Client: The surface my minibinder covers is a patch of helices and loops on a bacterial rhodanese domain-containing protein, with aromatic and aliphatic side chains among polar and charged ones.

The target is: MNKLAILLISTLPLMASAEGEKTKQVFMSPGVVSIEVMHNDKTVKLQRDQDQDNEISDFYLKTARGKIQPMNPFAPNLVETIGELDMINYVKQKSSGDDSIMVIDTRTPNWVTISGGIPTAVNIPYTKFKKKDKALEIMEDQLGVQVDDVFDFTYAKTLVMYCNGIWCGQTPAAVKALLSYGYPAAKIKYFRGGMQNWKSLGLTTVKL

The 76-residue starting binder is: DDDDEDSEEYLKEYKKLSKKISKKKRDNYIKEVKEARKKGKTSEELLIKMKAKGLTELELAFIMYAFQKEENDDDN

Modelled complex:
Amino acid sequence: MNKLAILLISTLPLMASAEGEKTKQVFMSPGVVSIEVMHNDKTVKLQRDQDQDNEISDFYLKTARGKIQPMNPFAPNLVETIGELDMINYVKQKSSGDDSIMVIDTRTPNWVTISGGIPTAVNIPYTKFKKKDKALEIMEDQLGVQVDDVFDFTYAKTLVMYCNGIWCGQTPAAVKALLSYGYPAAKIKYFRGGMQNWKSLGLTTVKL
Amino acid sequence: DDDDEDSEEYLKEYKKLSKKISKKKRDNYIKEVKEARKKGKTSEELLIKMKAKGLTELELAFIMYAFQKEENDDDN
Repeated sequence: MNKLAILLISTLPLMASAEGEKTKQVFMSPGVVSIEVMHNDKTVKLQRDQDQDNEISDFYLKTARGKIQPMNPFAPNLVETIGELDMINYVKQKSSGDDSIMVIDTRTPNWVTISGGIPTAVNIPYTKFKKKDKALEIMEDQLGVQVDDVFDFTYAKTLVMYCNGIWCGQTPAAVKALLSYGYPAAKIKYFRGGMQNWKSLGLTTVKL
Repeated sequence: DDDDEDSEEYLKEYKKLSKKISKKKRDNYIKEVKEARKKGKTSEELLIKMKAKGLTELELAFIMYAFQKEENDDDN
């Protein structure tokens, strides 16, 4: 009987050696190289760029851009500011079918076209939140708010909101508008690092 | 002021990006902007077209600001 481990032993060392030499990995999070996520009913591989020599675009070299946003620009409202690992976890959670979460790219459409966006995100430009009538329509139609004589936020989605980076005021403006309409601070997450930090880590972008 | 940079800074951005893009490319991109505007295309529609042709983010940003410049020049 050709039953014993000789065939397995002879192949294992070769495969391990080849994989070790050619598969240096860039980890997206501790112990994780990549995950599959859903964006608009398409599977997307979320990972960091696996080219060890990959560099950020020259476009991001300009330093005198925008205004440095405070870590917590919404005081006294307690909106959580989140980092890149938190952002990845919300993308994973949304992608797994949690419709109580909405990832919002608050940039104007030209920025989204230029750089792409974060998987699972919907582009809702910050200007739409600043116009009360438009914002009420969005809250009712997309964010799970019941808009009547009294706003009912019982089923309001948790919003994970970002724009271009720590210099970008578009998300802070959108969040301040939502708070002014009574949106619960506990249901808003501010990804302050935005697209610039996302791309500086080589993380996957998609067309929105 | 919470708004993004782009309402009054676009000329500075246009000039800075121009220094990083060859004159031949700039002239071609400005021609594309003028043609798109003549056809009633939005800047987003033009950027989608140009991205599909493989332009870099820097070149696309130049086109975005060039489009804004052409809009403002037409108003004057």

Consultant: Every structure and effect on binding here is computed, a judgment from a model's view of the interface rather than a measurement. Each trial builds on the running best and is compared with it.

Client: What does L60V, in binder helix 4, do?

Consultant: It ranks far worse and is dropped. Binder Leu60 rests against target Ile114, and with valine the binder cannot be placed reliably. The shorter side chain may fail to reach Ile114, and valine also suits helices less well.

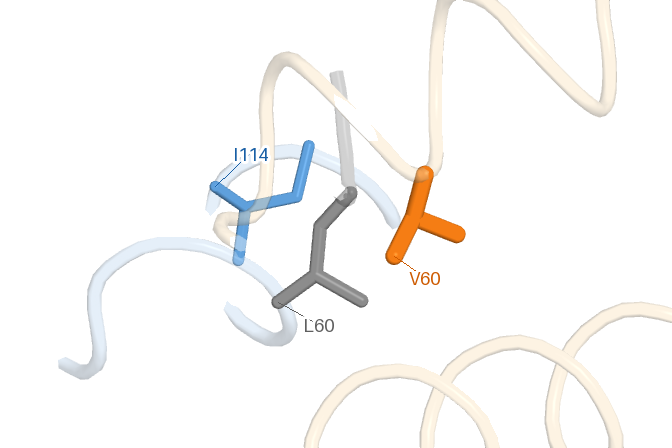
L60V is overlaid on the earlier pose, with the old side chain gray, the new one orange and target Ile114 blue. Here and below, any dashes link polar atoms that lie close in one sampled model; the discussion ignores those that don't recur across predictions.

Client: And K20H, in helix 1?

Consultant: It is computed to be favorable and becomes the running best. Binder Lys20 only grazes target Asp58, whereas His20 lies against target Lys62. A mostly neutral ring is plausibly an easier neighbor for that positive charge. Binder Lys16 also leaves its like-charge pairing with Lys62 and hydrogen-bonds to the backbone of target Ala64, although binder Glu13 loses its salt bridge to Lys62.

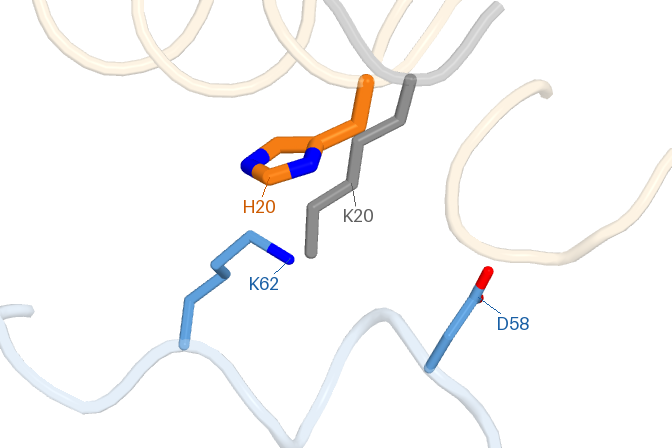
K20H is shown with target Asp58 and Lys62.

Client: What about D2L, in the opening loop, with A61L in helix 4?

Consultant: The pair scores below the running best. Binder position 2 has no lasting contact either way. Leu61 keeps alanine's contact with target Phe59 and adds target Trp111, but binder Lys16 and Glu44 lose hydrogen bonds. The extra bulk may shift the binder, though neither mutation is tested alone.

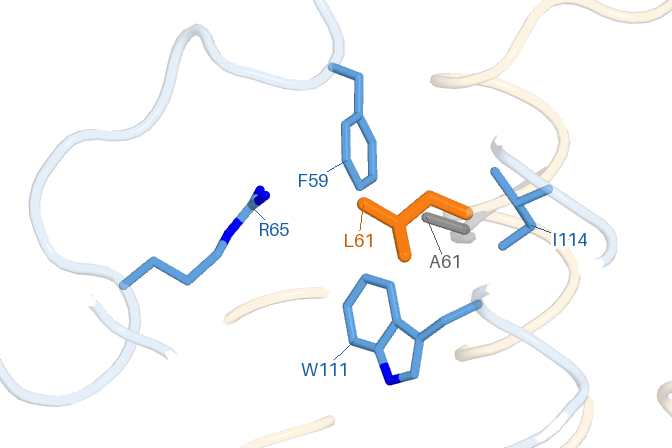
A61L is shown with target Phe59, Arg65, Trp111 and Ile114.

Client: How does D4L, in that loop, fare with V33A in helix 2?

Consultant: This trial ranks far worse, and no dependable binding arrangement emerges. Binder Asp4 only brushes target Tyr126 and Gln170, and binder Val33 has no stable target contact, so the contacts do not explain it. Trimming Val33 might weaken the binder's own fold.

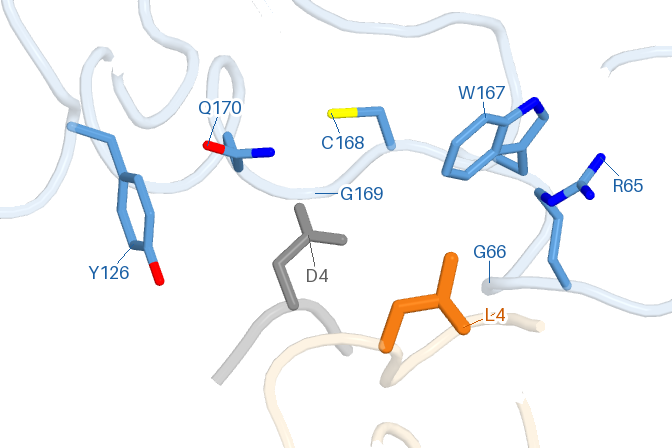
D4L is overlaid on the earlier pose, near target residues including Tyr126 and Gln170.

Client: What happens with E44N, in helix 3?

Consultant: It ranks better and is carried forward. Binder Glu44 hydrogen-bonds to target Thr113. Asn44 keeps that bond, sits against target Pro109 and makes a backbone hydrogen bond to target Asn110. A shorter, neutral amide seems to fit this target helix more closely.

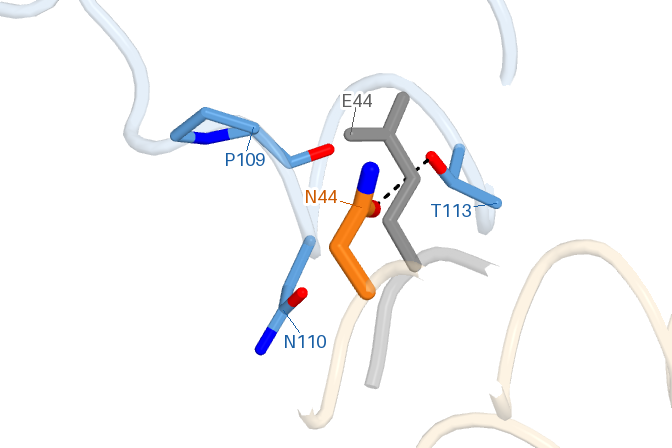
E44N is shown with target Pro109, Asn110 and Thr113.

Client: And E13Q, in helix 1?

Consultant: It is computed to be unfavorable. In the running best, binder Glu13 forms salt bridges with target Lys62 and Arg65, while Gln13 hardly reaches either. Losing the charge probably removes an attraction that nothing here replaces.

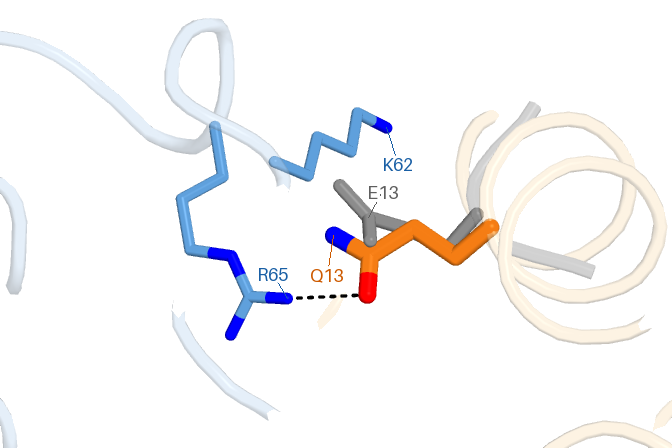
E13Q is shown with target Lys62 and Arg65.

Client: What does D4V do in the opening loop?

Consultant: It ranks about level and is not kept. Binder Asp4 touches target Tyr126 in this design, and Val4 finds no regular partner, suggesting that the contact matters little.

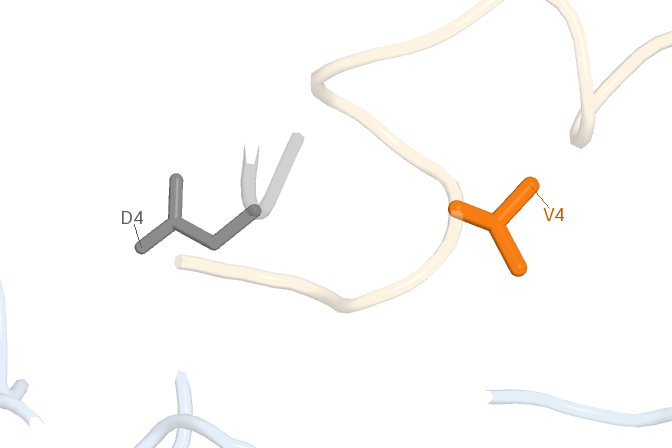
D4V is shown with the old binder overlaid on the new pose and no target residue close enough to draw.

Client: How about S43T in helix 3 with Y65W in helix 4?

Consultant: Together they rank worse. Binder Ser43 hydrogen-bonds to target Asn110, whereas Thr43 merely touches it. Binder Tyr65 skims target Trp111, and the larger Trp65 holds no contact. Binder Glu57 also comes away from target Ser57. The lost hydrogen bond is a plausible cause, but either mutation could be responsible.

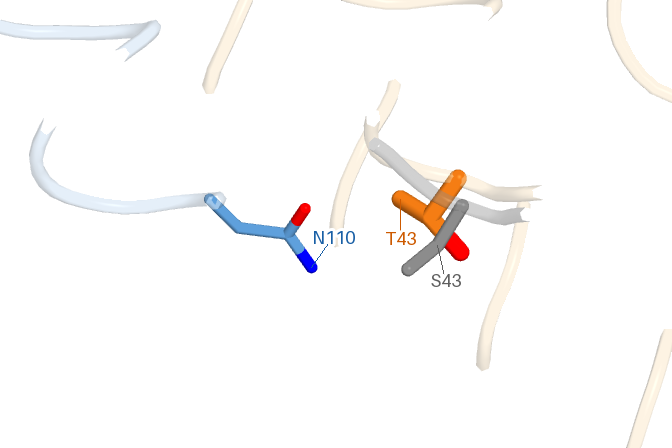
S43T is shown with target Asn110.

Client: And M64Y, in helix 4?

Consultant: It scores far below the running best. Binder Met64 nestles among target Asn110, Trp111 and Ile114. Tyr64 keeps the first two but loses Ile114, and added packing between binder Asn44 and target Asn110 does not compensate. Flexible methionine probably follows this surface in a way that a rigid ring cannot.

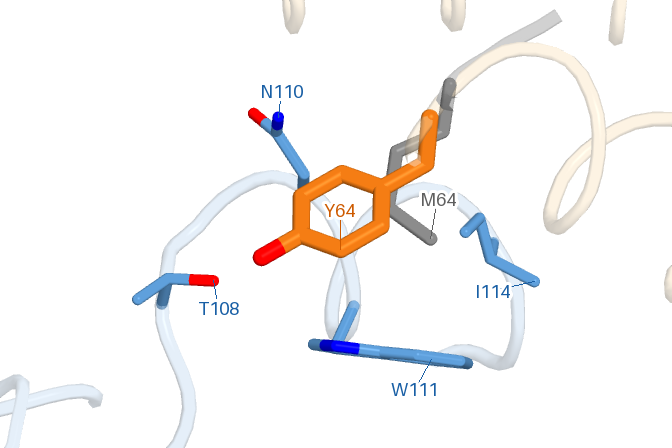
M64Y is shown with target Thr108, Asn110, Trp111 and Ile114.

Client: What if E13Q comes with K16M, a turn along helix 1?

Consultant: The pair scores above the running best, and both mutations are kept. Binder Gln13 trades the salt bridges for a hydrogen bond to the backbone of target Ala64, while binder Met16 lies against target Lys62, as lysine does. Binder Glu9 gains a hydrogen bond to the backbone of target Gly66, and binder Lys51 loses one to that of target Ile114.

Since E13Q alone ranks worse, Met16 makes the difference in this setting. It may help by covering Lys62 without bringing another positive charge close.

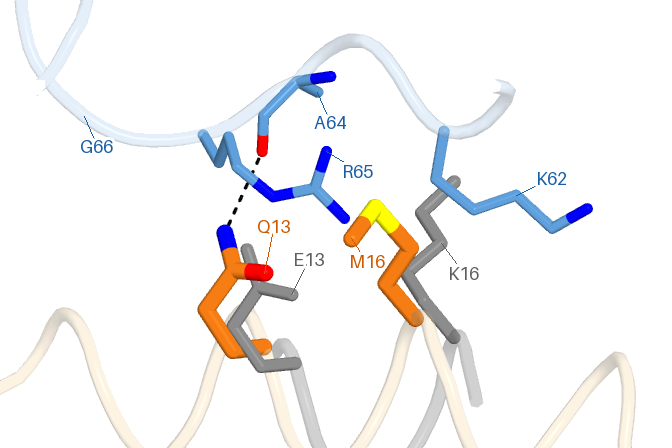
E13Q and K16M are shown with target Lys62, Ala64, Arg65 and Gly66.

Client: What about M16K with I48F, in helix 3?

Consultant: That is computed to be strongly unfavorable. Binder Lys16 takes over the bond to target Ala64 from Gln13, and binder Glu9 loses target Gly66. Binder Ile48 scarcely meets target Thr113, whereas Phe48 leans on it and on target Lys207, but binder Asn44 loses target Pro109. Restoring the Gln13 and Lys16 combination probably explains part of the drop, and the bulky ring may add to it.

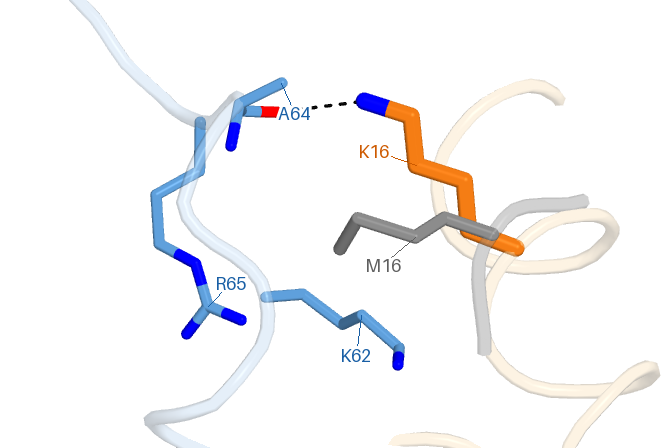
M16K is shown with target Lys62, Ala64 and Arg65.

Client: And D4L by itself?

Consultant: It scores about the same, so Asp4 stays. Binder Leu4 settles against target Tyr126 and Gly169, where aspartate only grazes target Gln170, yet the added contact brings no predicted benefit. This points toward V33A as the trouble in the earlier pair, although the surrounding design differs.

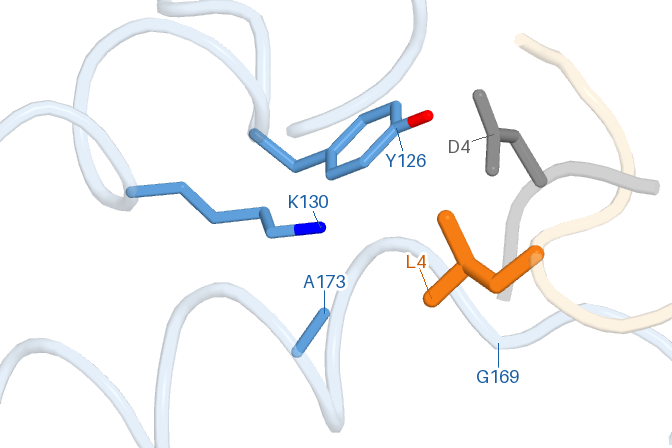
D4L is shown with target Tyr126, Lys130, Gly169 and Ala173.

Client: What does K24E, in helix 2, do?

Consultant: The ranking is essentially unchanged, and the mutation is left out. Neither side chain engages the target, which probably explains why the charge reversal is tolerated. Binder Lys51 loses its packing against target Thr113 at no evident cost.

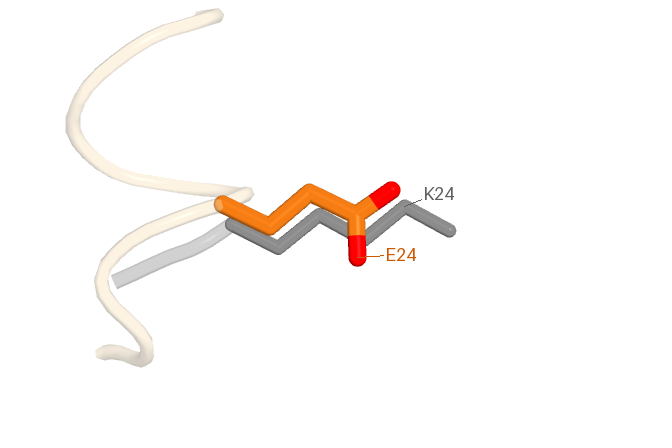
K24E is shown with no target residue close enough to draw.

Client: How does N44E fare?

Consultant: It ranks worse. Binder Glu44 retains the backbone hydrogen bond to target Asn110 but gives up the contact with target Pro109 and the bond to target Thr113. Binder Lys51 regains its bond to the backbone of target Ile114 but stops packing against Thr113. The swap now favors asparagine in both directions, plausibly for its compact fit.

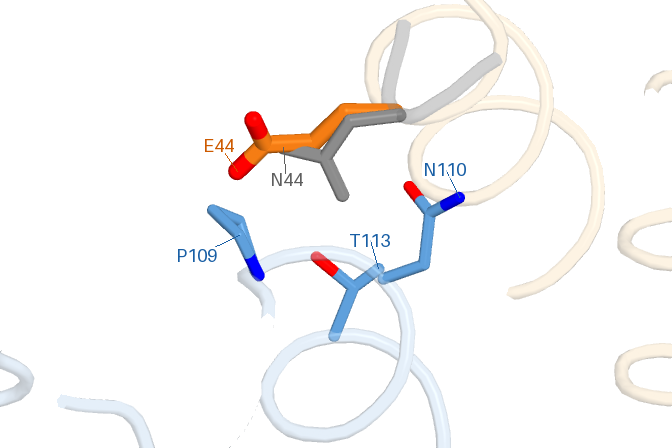
N44E is shown with target Pro109, Asn110 and Thr113.

Client: And L47D, also in helix 3?

Consultant: It is computed to be highly unfavorable. Binder Leu47 covers target Asn110 and Ile114, and with aspartate the binder's placement becomes uncertain. The likely reason is the cost of burying a charge against a hydrophobic side chain.

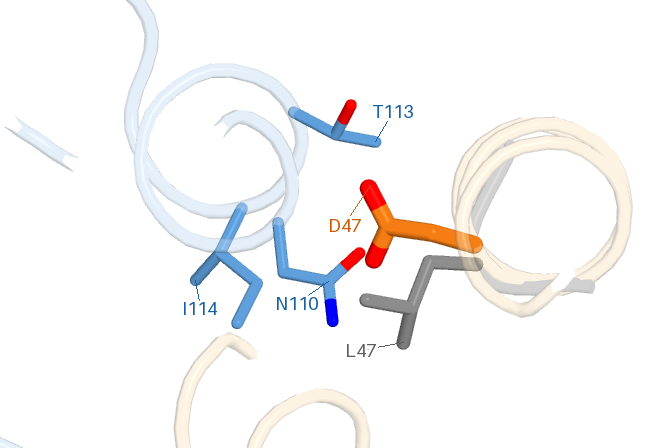
L47D is overlaid on the earlier pose beside target Asn110, Thr113 and Ile114.

Client: What about K51E in helix 3 with L58Y in helix 4?

Consultant: They score far below the running best. Binder Lys51 hydrogen-bonds to the backbone of target Thr113, while Glu51 instead forms a salt bridge with target Lys207. Binder Tyr58 touches target Asp58 and Phe59, as leucine does. Meanwhile binder Glu9, Gln13 and His20 lose their holds on target Gly66, Ala64 and Lys62. Helix 1 appears to be displaced, though the blame cannot be assigned to one mutation.

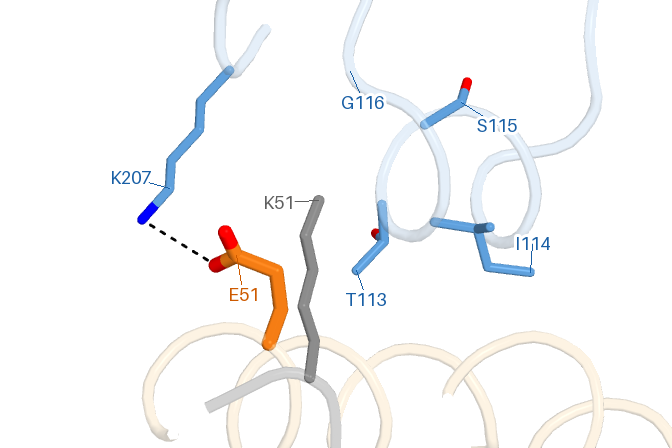
K51E is shown with target residues including Thr113, Ile114 and Lys207.

Client: Which design is best overall?

Consultant: The one carrying E13Q, K16M, K20H and E44N. It ranks far better than the start, and its interface is predicted with confidence.

Its sequence is: DDDDEDSEEYLKQYKMLSKHISKKKRDNYIKEVKEARKKGKTSNELLIKMKAKGLTELELAFIMYAFQKEENDDDN

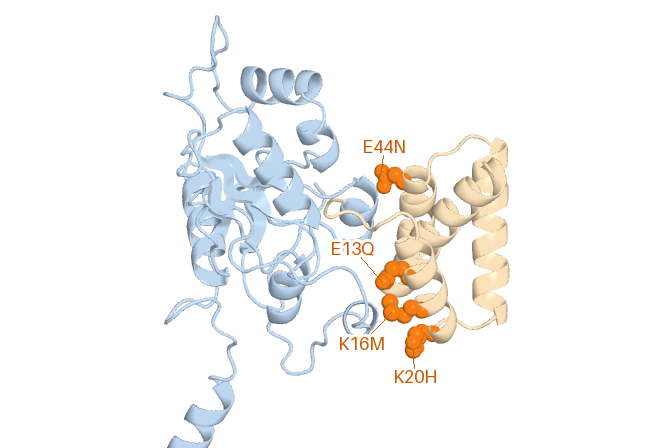
The final complex is shown with the target pale blue, the binder pale orange and the side chains that differ from the start as orange spheres.

Client: So what does this target want from a binder?

Consultant: The predictions favor a hydrophobic center, with binder Leu47, Leu60 and Met64 around target Ile114, and binder Leu17, Leu58 and Ala61 on target Phe59. Polar groups border it: binder Ser43, Asn44 and Lys51 bond to target Asn110 or Thr113, and binder Glu57, never varied, pairs with target Lys199. In helix 1, they favor uncharged Met16 and His20 beside target Lys62, with Glu9 and Gln13 bonding to the target's loop backbone. Gln13 is favored only alongside Met16.

They disfavor shortening binder Leu60, putting aspartate at 47 or placing tyrosine at 64. Bulkier residues at 43, 48, 58, 61 and 65 deserve caution, though that evidence comes only from paired mutations. Positions 4 and 24 tolerate the single mutations tried, with no predicted gain.